The target is the ribonuclease P protein component from Bacteroidota.

Target sequence: MKNTYPKHEKLKSKTTIGLLFSEGNSVSKYPLRLVYVPIVPEDNVPIKMGVSVSKKYFKKAVDRNYFKRVLRETYRLNKALLLENMEQPYAFMFFYQSKERLSYEEINKKTIQLFEKCIEAVKTEAK

Starting nanobody, numbered sequentially like the target and not by an antibody scheme: QVQLQESGGGLVQPGGSLRLSCAASGTTVGIYKMGWYRQAPGKERELVASITASGSTKYAESVEGRFTISRDNVKNTLYLQMNSLKPEDTAMYYCRDNFRDSWGQGTQVTVSS

Structure prediction before any mutation:
């Protein structure tokens, strides 16, 4: 599996974002949160991933952009966990939700744990 | 900041009924998926019932036909009506905002003769 975050995996659909808000379930591993919802993909893409860092946690755009880049990188490196362990296509929204500035290495470790937690939650909810 | 406060738990005989309430603040009941979960001693927390913003519901097989999830958007409150209670339903019951992954403190339900 290539460690990429190509344009077709990026969450852009307003309808799909709306489903994430209205129908989505979530898992958390402080300071990360992942919201997920099953989808019928328009383009046969099995994952749509968006990232979010709120002004609530970082007032400067440069800080929010830094943490968004870290979330995208940790997604790229670890997306195989999701793709190989999910039985259907999903949309995701990936959040950094703290004023605390974790290192890249800590964020990556927590991303792995978060994705594993998501896989278990999806299996439990499927039955 | 999301706050969820459960109430309505207690001790009840098998076959009895209870109605759990979850008063919410910092979130709006009816906008996000919400659910009731339970945890019995020595077991993992499990889904009991969920309701989406559109009103779609899901129930655990063990409670289907006996439990009903509902909401009152005016009171900003989520409910769980529990009928035909069994000893196996004994657990701590939690309200959850599934979108924010926010949990209440829980209310104890004990079904014992």
């Amino acid at each position: 599996m290539k460690n990429t975050y190509p344009k077709h995996e990026k969450l852009k659909s307003k309808t799909t974002i709306g489903l994430l808000f209205s129908e989505g379930n979530s898992v958390s591993k402080y300071p990360l949160r992942l919201v997920y919802v099953p989808i019928v993909p328009e383009d046969n893409v099995p994952i749509k991933m968006g990232v979010s860092v709120s002004k609530k946690y970082f007032k400067k755009a440069v800080d929010r952009n830094y943490f968004k880049r870290v979330l995208r990188e940790t997604y790229r490196l670890n997306k195989a966990l999701l793709l190989e362990n999910m039985e259907q296509p999903y949309a995701f929204m990936f959040f950094y939700q703290s004023k605390e500035r974790l290192s890249y290495e800590e964020i990556n470790k927590k991303t792995i744990q978060l994705f594993e937690k998501c896989i278990e939650a999806v299996k439990t909810e499927a039955k | 900041q999301v706050q969820l406060q459960e109430s309505g738990g207690g001790l009840v005989q098998p076959g009895g009924s209870l109605r759990l309430s979850c008063a919410a603040s910092g979130t709006t009941v009816g906008i996000y998926k919400m659910g009731w979960y339970r945890q019995a001693p020595g077991k993992e927390r499990e889904l009991v019932a969920s309701i989406t913003a559109s009103g779609s519901t899901k129930y655990a097989e063990s409670v289907e036909g006996r439990f009903t999830i509902s909401r009152d958007n005016v009171k900003n409150t989520l409910y769980l009506q529990m009928n035909s209670l069994k000893p196996e339903d004994t657990a701590m019951y939690y309200c959850r905002d599934n979108f924010r992954d926010s949990w209440g403190q829980g209310t104890q339900v004990t079904v014992s003769s």

All structures here are computed, and each binding outcome is a prediction drawn from them, not a measurement.

With the starting nanobody as the template, what does p.Thr52Ile in CDR2 do?

Prediction: Binding is computed to be reduced. The binder's Thr52 packs against and hydrogen-bonds to the target's helical Glu23, whereas the Ile52 design cannot be placed reliably. Isoleucine keeps the branched shape but adds bulk and lacks the hydroxyl, probably a poor trade beside a carboxylate. The template stays.

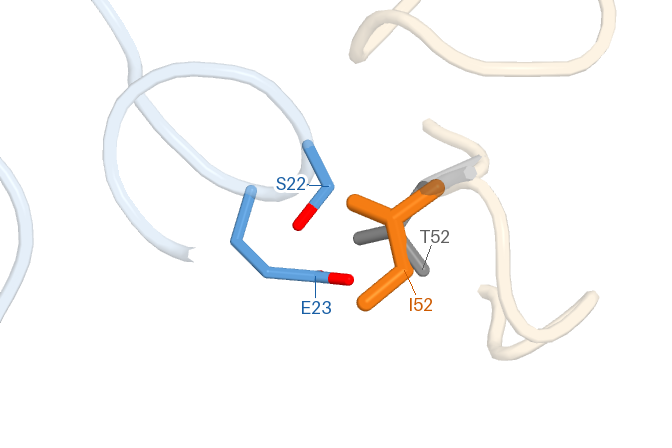
p.Thr52Ile overlaid on the template pose near target Ser22 and Glu23, with the old side chain gray, the new one orange and target residues blue. In every panel, a dashed line is a polar contact in that particular model; the discussion ignores those that don't recur across predictions.

How does p.Tyr32Asn in CDR1 affect binding?

Prediction: The substitution is computed to be strongly unfavorable. The binder's Tyr32 rests against the target's Phe21, and with asparagine the binding geometry is uncertain. A small polar amide likely cannot replace the broad surface that one aromatic ring offers another. Tyr32 is kept.

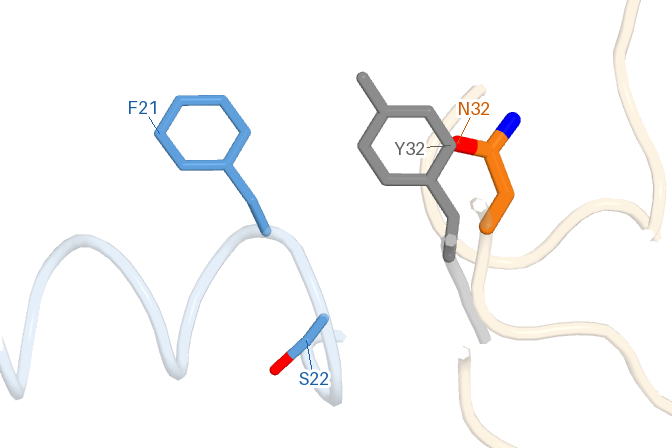
p.Tyr32Asn with target Phe21 and Ser22.

What follows from p.Ser54Arg in CDR2?

Prediction: Predicted binding is greatly reduced. The template's Ser54 hydrogen-bonds to target Glu23, but the arginine design has no dependable placement. Although arginine could in principle form a salt bridge with glutamate, this position may suit a short side chain better. Ser54 remains.

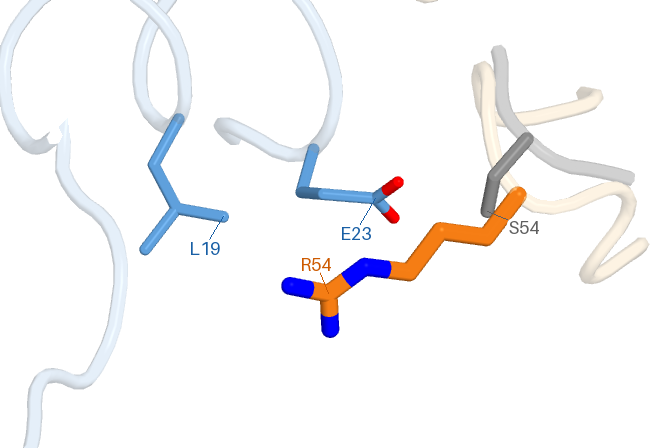
p.Ser54Arg with target Leu19 and Glu23.

What is the effect of p.Asn98Gln in CDR3?

Prediction: This design is predicted to impair binding severely. The binder's Asn98 packs on and hydrogen-bonds to Asn25 in a target strand, while its backbone bonds to target Ser26. Glutamine leaves the pose unresolved. It carries the same amide one methylene farther out, suggesting that exact reach matters. The template stands.

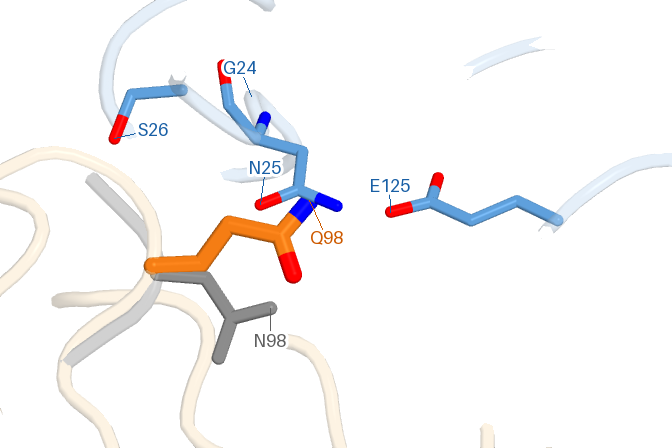
p.Asn98Gln overlaid on the template pose near target Gly24, Asn25 and Ser26.

How does a design combining p.Ser54Asn in CDR2 and p.Asp101Tyr in CDR3 fare?

Prediction: The pair is computed to be highly unfavorable. In the template, Ser54 bonds to target Glu23, and Asp101 bonds to target Ser26 through its backbone and to target Ser28 through its side chain. No trustworthy complex emerges for the pair. Both substitutions enlarge small polar residues, and either could be responsible. Neither is kept.

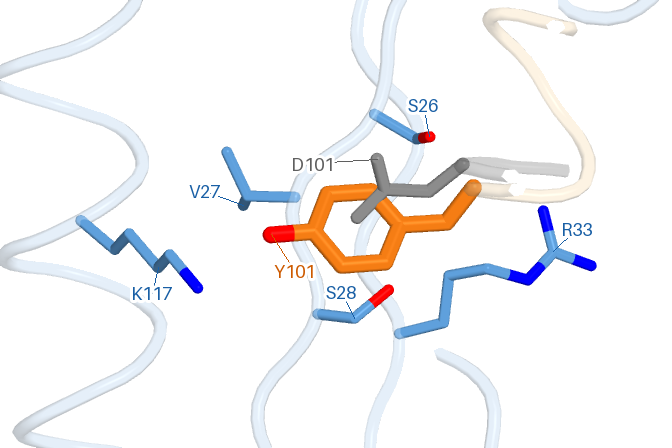
p.Asp101Tyr overlaid on the template pose near target Ser26, Val27, Ser28 and Arg33.

What happens with p.Arg96Ser in CDR3?

Prediction: Predicted binding is essentially unchanged. The binder's Arg96 hydrogen-bonds to target Asn25 and the Ser26 backbone, while serine makes no lasting contact. The pose shifts: binder Asn98 loses some hydrogen bonding, and binder Lys33 stops packing on target Glu23 and bonds to target Phe21, Gly24 and Asn25. These new bonds may offset the losses. The template retains Arg96.

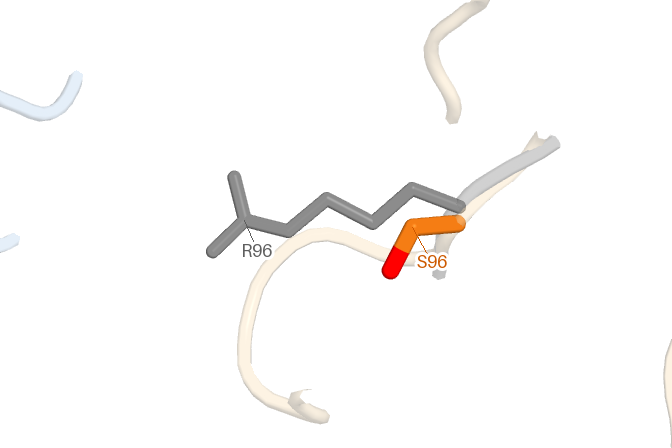
p.Arg96Ser, with the template overlaid on the new pose and no target residue near enough to draw.

What results from pairing p.Lys33Arg in CDR1 with p.Asn98Trp in CDR3?

Prediction: Computed binding drops sharply. The template's Lys33 packs on target Glu23 and shares a backbone hydrogen bond with Ser22, while its Asn98 engages target Asn25 and Ser26. The new design's placement is unreliable. Arginine preserves the charge, making the bulky tryptophan the likelier cause, but the effects are not separated. Both are set aside.

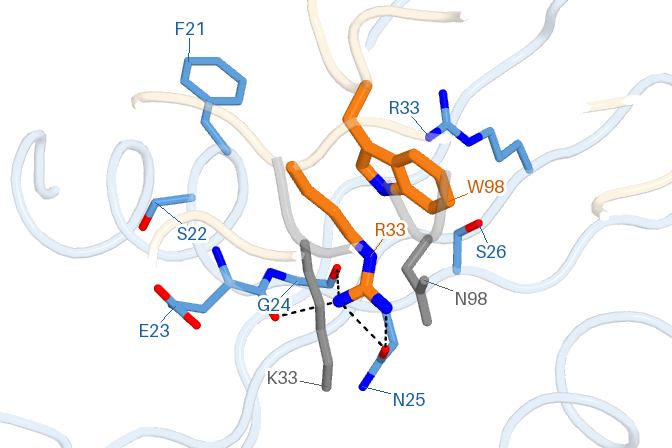
p.Lys33Arg and p.Asn98Trp with the target stretch from Phe21 to Ser26 and target Arg33.

How does p.Ser54Tyr in CDR2 compare with the template?

Prediction: Predicted binding is much reduced. Tyrosine has a hydroxyl, like the serine that bonds to target Glu23, yet the model finds no convincing arrangement for it. The ring holds that hydroxyl far from the backbone, and, as with arginine, size is a plausible obstacle. Ser54 stays.

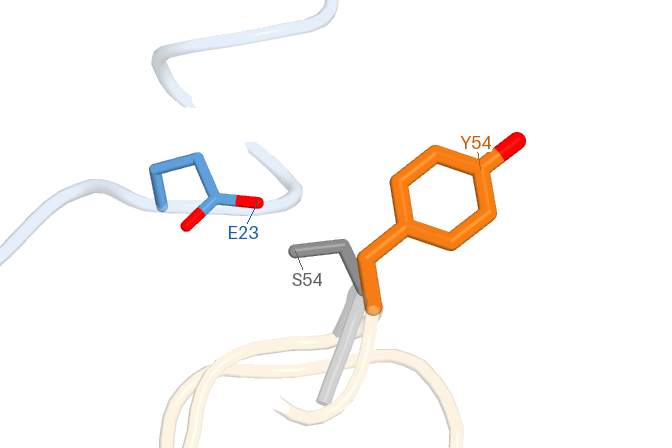
p.Ser54Tyr overlaid on the template pose beside target Glu23.

What do p.Ser54Arg in CDR2 and p.Phe99Lys in CDR3 do together?

Prediction: They are predicted to impair binding heavily. Besides Ser54's bond to target Glu23, the template has Phe99 nestled against target Leu20, Phe21 and Val35, with its backbone bonded to target Ser26 and Arg33. The new pose is indeterminate. Lysine seems ill suited to that hydrophobic patch, but p.Ser54Arg alone already causes a large predicted loss. Neither carries forward.

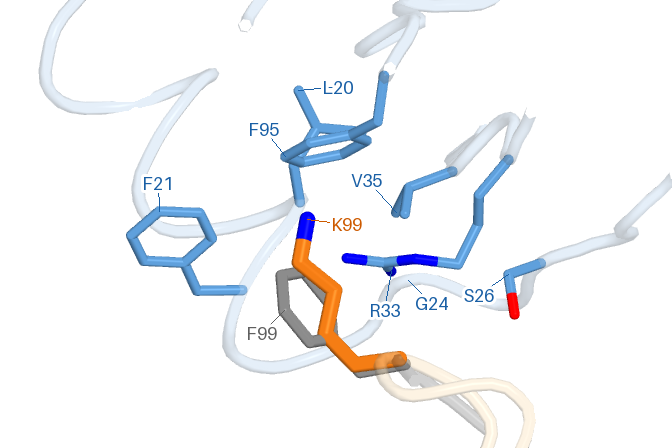
p.Phe99Lys overlaid on the template pose near target Leu20, Phe21, Arg33 and Val35.

What does p.Phe99Ser in CDR3 do on its own?

Prediction: The substitution is computed to be unfavorable. The binder's Phe99 covers target Leu20, Phe21 and Val35, and the serine design has no well-defined position on the target. Serine could still offer backbone hydrogen bonds, so the missing nonpolar ring is the likely explanation. Phe99 is retained.

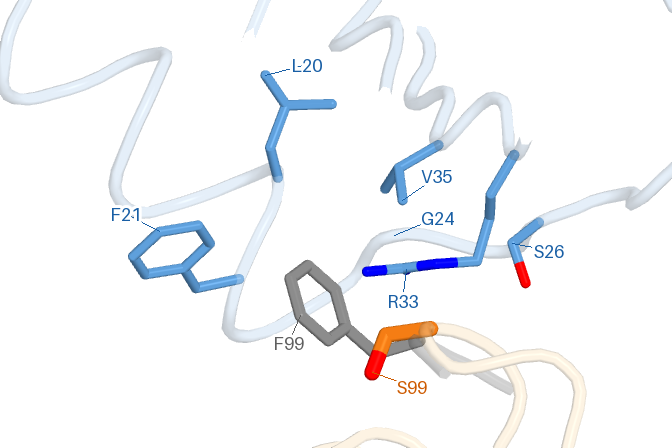
p.Phe99Ser overlaid on the template pose near target Leu20, Phe21 and Val35.

How does binding respond to p.Arg100Trp in CDR3?

Prediction: Predicted binding is greatly improved. The binder's Arg100 only grazes target Ser26 and Arg33, whereas Trp100 packs against that arginine. The substitution removes a positive charge near another and supplies an indole ring, which may allow a cation–π interaction. This design becomes the template.

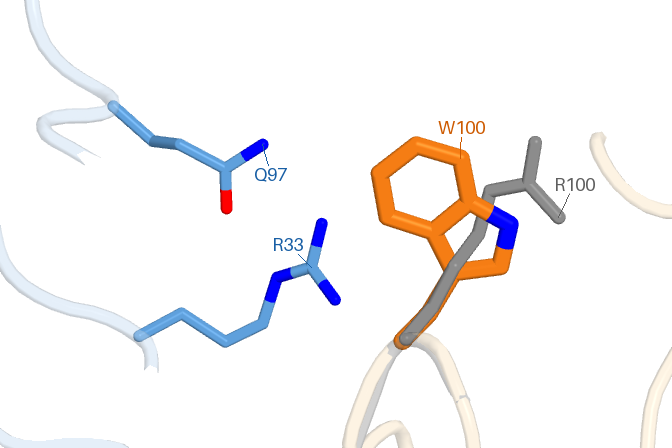
p.Arg100Trp with target Arg33 and Gln97.

On this template, what does p.Thr52Gly in CDR2 do?

Prediction: It is predicted to impair binding. The binder's Thr52 now simply packs on target Glu23, and glycine hardly reaches Ser22 or Glu23. Binder Ala53 and Ser54 gain hydrogen bonds to Glu23, but these apparently do not make up for the lost packing and glycine's extra flexibility. Thr52 stays.

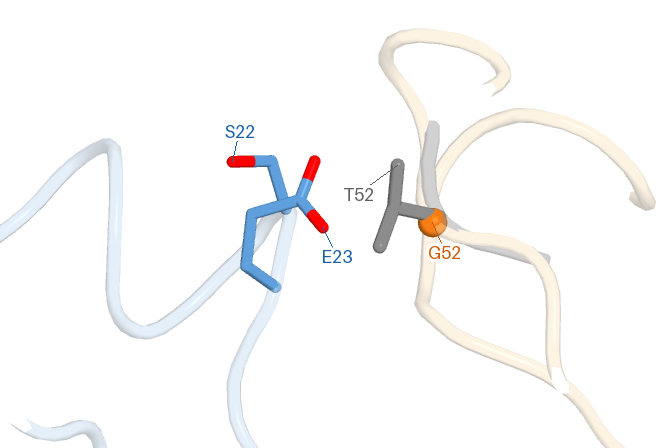
p.Thr52Gly with target Ser22 and Glu23.

What is the outcome of p.Asn98Leu in CDR3?

Prediction: Computed binding is severely reduced. The binder's Asn98 ties into target Asn25 and Ser26, while the leucine design cannot be positioned with any certainty. Leucine is similar in size but has no side-chain donor or acceptor. Together with the glutamine result, this suggests that both polarity and length matter. Asn98 remains.

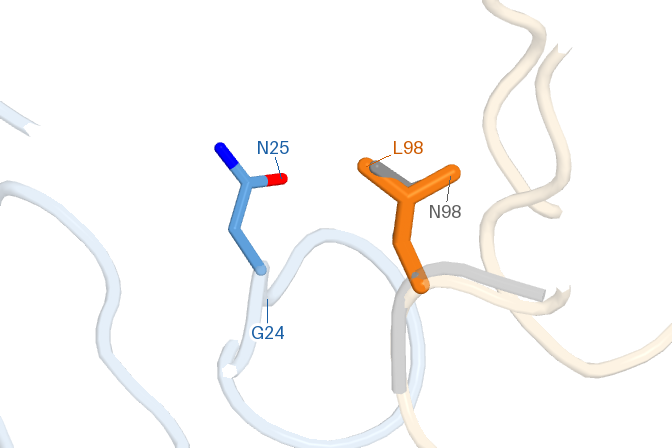
p.Asn98Leu with target Gly24 and Asn25.

How does p.Tyr32Ala in CDR1 fare?

Prediction: The design is computed to be very unfavorable. Alanine still packs on target Phe21, as tyrosine does, and binder Ile31 joins it. Binder Lys33 gains bonds to the backbone of target Phe21 and Gly24, but binder Arg96 loses its bonds to target Asn25 and Ser26, and binder Lys58 its bond to target Glu125. The tyrosine ring may therefore help seat the wider interface. It is kept.

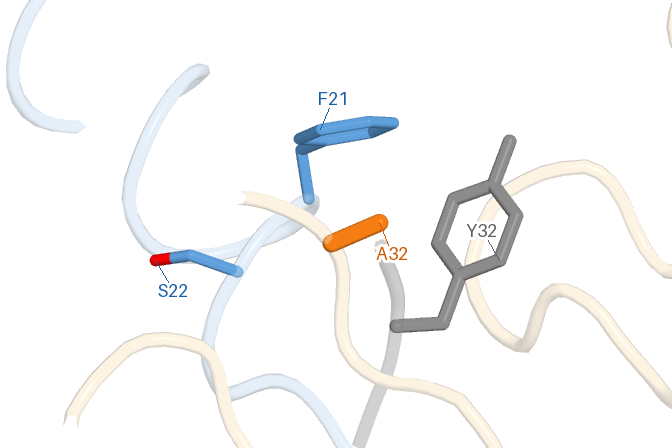
p.Tyr32Ala with target Phe21 and Ser22.

What happens when p.Asn98Leu is combined with p.Phe99Tyr in CDR3?

Prediction: Predicted binding is reduced. The pose moves, and binder Leu98 gives up asparagine's hydrogen bonds to target Asn25 and Ser26. It packs on them and on target Phe21, Gly24 and Val35, with its backbone bonded to Arg33. Binder Tyr99 retains only Phe21 from phenylalanine's contacts. The loss is milder than with p.Asn98Leu alone, perhaps because tyrosine lets leucine take over part of the hydrophobic patch. The template stands.

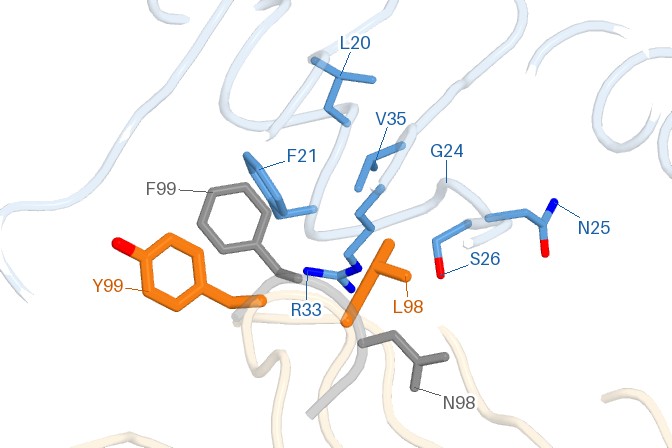
p.Asn98Leu and p.Phe99Tyr, with the template overlaid on the new pose, near target Leu20, Phe21, Asn25, Ser26 and Val35.

What effect does p.Tyr32Ser in CDR1 have?

Prediction: Serine is predicted to impair binding. Where binder Tyr32 packs on target Phe21, Ser32 merely brushes Phe21 and Ser22. Binder Lys33 trades packing on target Glu23 for new hydrogen bonds, while binder Arg96 and Lys58 lose bonds to target Asn25 and Glu125, respectively. The ring again seems important, though the contacts do not explain why serine costs less than alanine. Tyr32 stays.

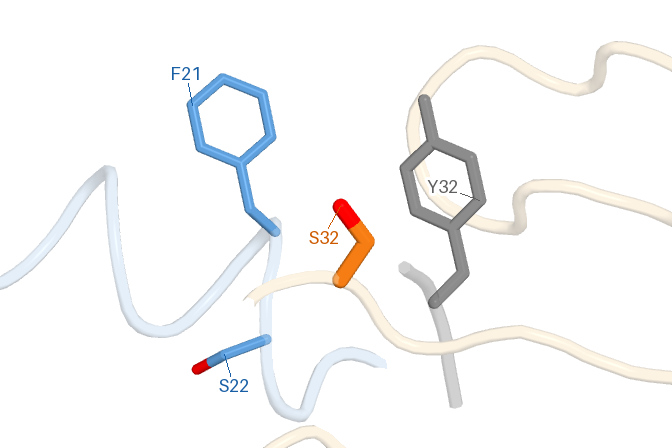
p.Tyr32Ser with target Phe21 and Ser22.

What follows from p.Thr52His in CDR2?

Prediction: Predicted binding falls steeply. The binder's Thr52 fits against target Glu23, but histidine yields no credible docked arrangement. Its ring may be too large despite its ability to hydrogen-bond. With isoleucine and glycine also unfavorable, the position appears to prefer a compact polar side chain. Thr52 is retained.

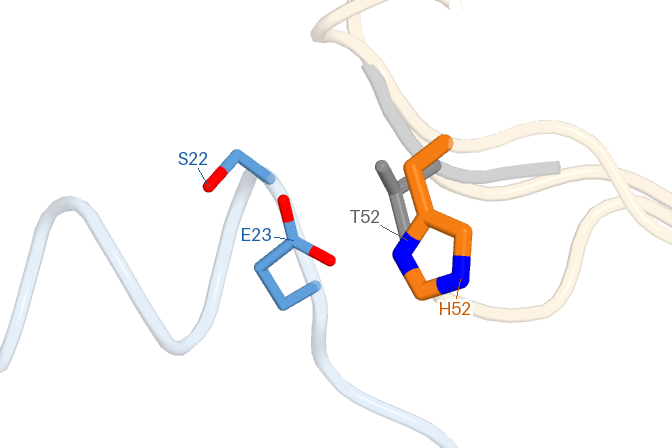
p.Thr52His with target Ser22 and Glu23.

How does p.Phe99Glu in CDR3 change binding?

Prediction: The substitution is computed to be strongly unfavorable. The binder's Phe99 lies on target Leu20, Phe21 and Val35, and with glutamate the pose is in doubt. Burying a carboxylate there would probably be costly, even with target Arg33 nearby. Phe99 remains.

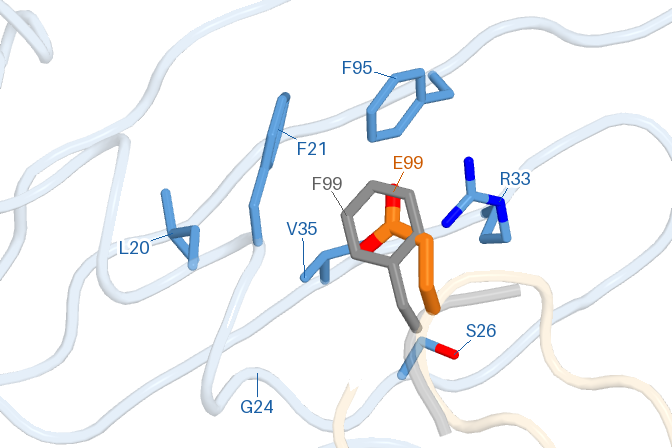
p.Phe99Glu overlaid on the template pose near target Leu20, Phe21, Arg33 and Val35.

What do p.Ile31Lys in CDR1 and p.Asp101Asn in CDR3 do together?

Prediction: Predicted binding is improved. Binder Lys31, like isoleucine, only skims target Phe21 and Ser22. Binder Asn101 keeps aspartate's contacts with target Ser26 and its bond to the Ser28 side chain, but loses Val27 packing and the bond to the Ser28 backbone. Binder Lys58 also releases target Glu125. These contacts do not explain the gain, and neither substitution can be credited alone. Both carry forward.

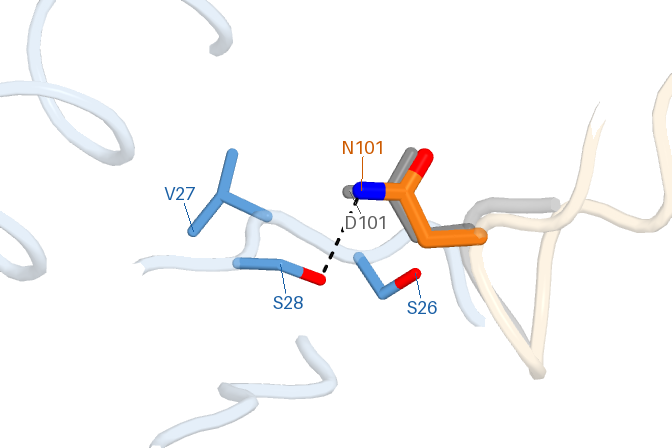
p.Asp101Asn with target Ser26, Val27 and Ser28.

The best design overall carries p.Ile31Lys, p.Arg100Trp and p.Asp101Asn. Its predicted binding is greatly improved over the starting nanobody, and its interface is modelled with confidence.

Final sequence: QVQLQESGGGLVQPGGSLRLSCAASGTTVGKYKMGWYRQAPGKERELVASITASGSTKYAESVEGRFTISRDNVKNTLYLQMNSLKPEDTAMYYCRDNFWNSWGQGTQVTVSS

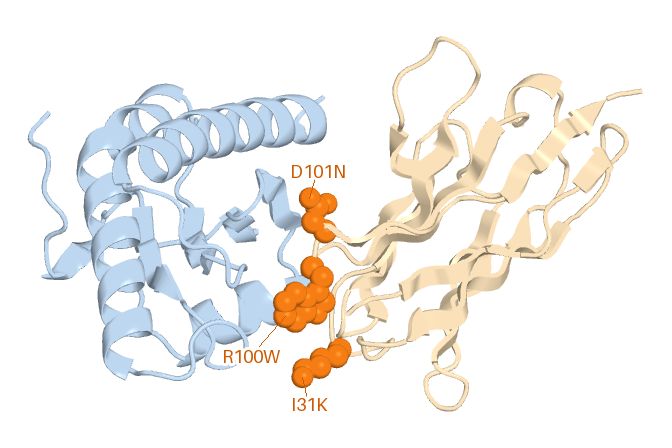
The whole final complex, with the target pale blue, the binder pale orange and the side chains that differ from the start as orange spheres.

The predictions favor a binder that pairs aromatic packing with short polar side chains. Binder Phe99 covers the target's Leu20, Phe21 and Val35, Tyr32 meets Phe21, and Trp100, the clearest single gain, lies against target Arg33. Along the target strand, binder Asn98 supplies an amide of suitable reach for Asn25 and backbone bonds to Ser26. Asn101 engages target Ser26 and Ser28, and is favored in combination with Lys31. Binder Arg96 also bonds to this strand but appears replaceable.

At the target helix, binder Lys33 and Thr52 pack on Glu23, while Ala53 packs on Ser22 and bonds to its backbone. Threonine is favored at binder position 52 and serine at 54, although Ser54 has no steady contact in the final model. The predictions argue against bulk at either position, glycine at 52, small residues at 32, a longer or nonpolar side chain at 98, and small polar or charged residues at 99.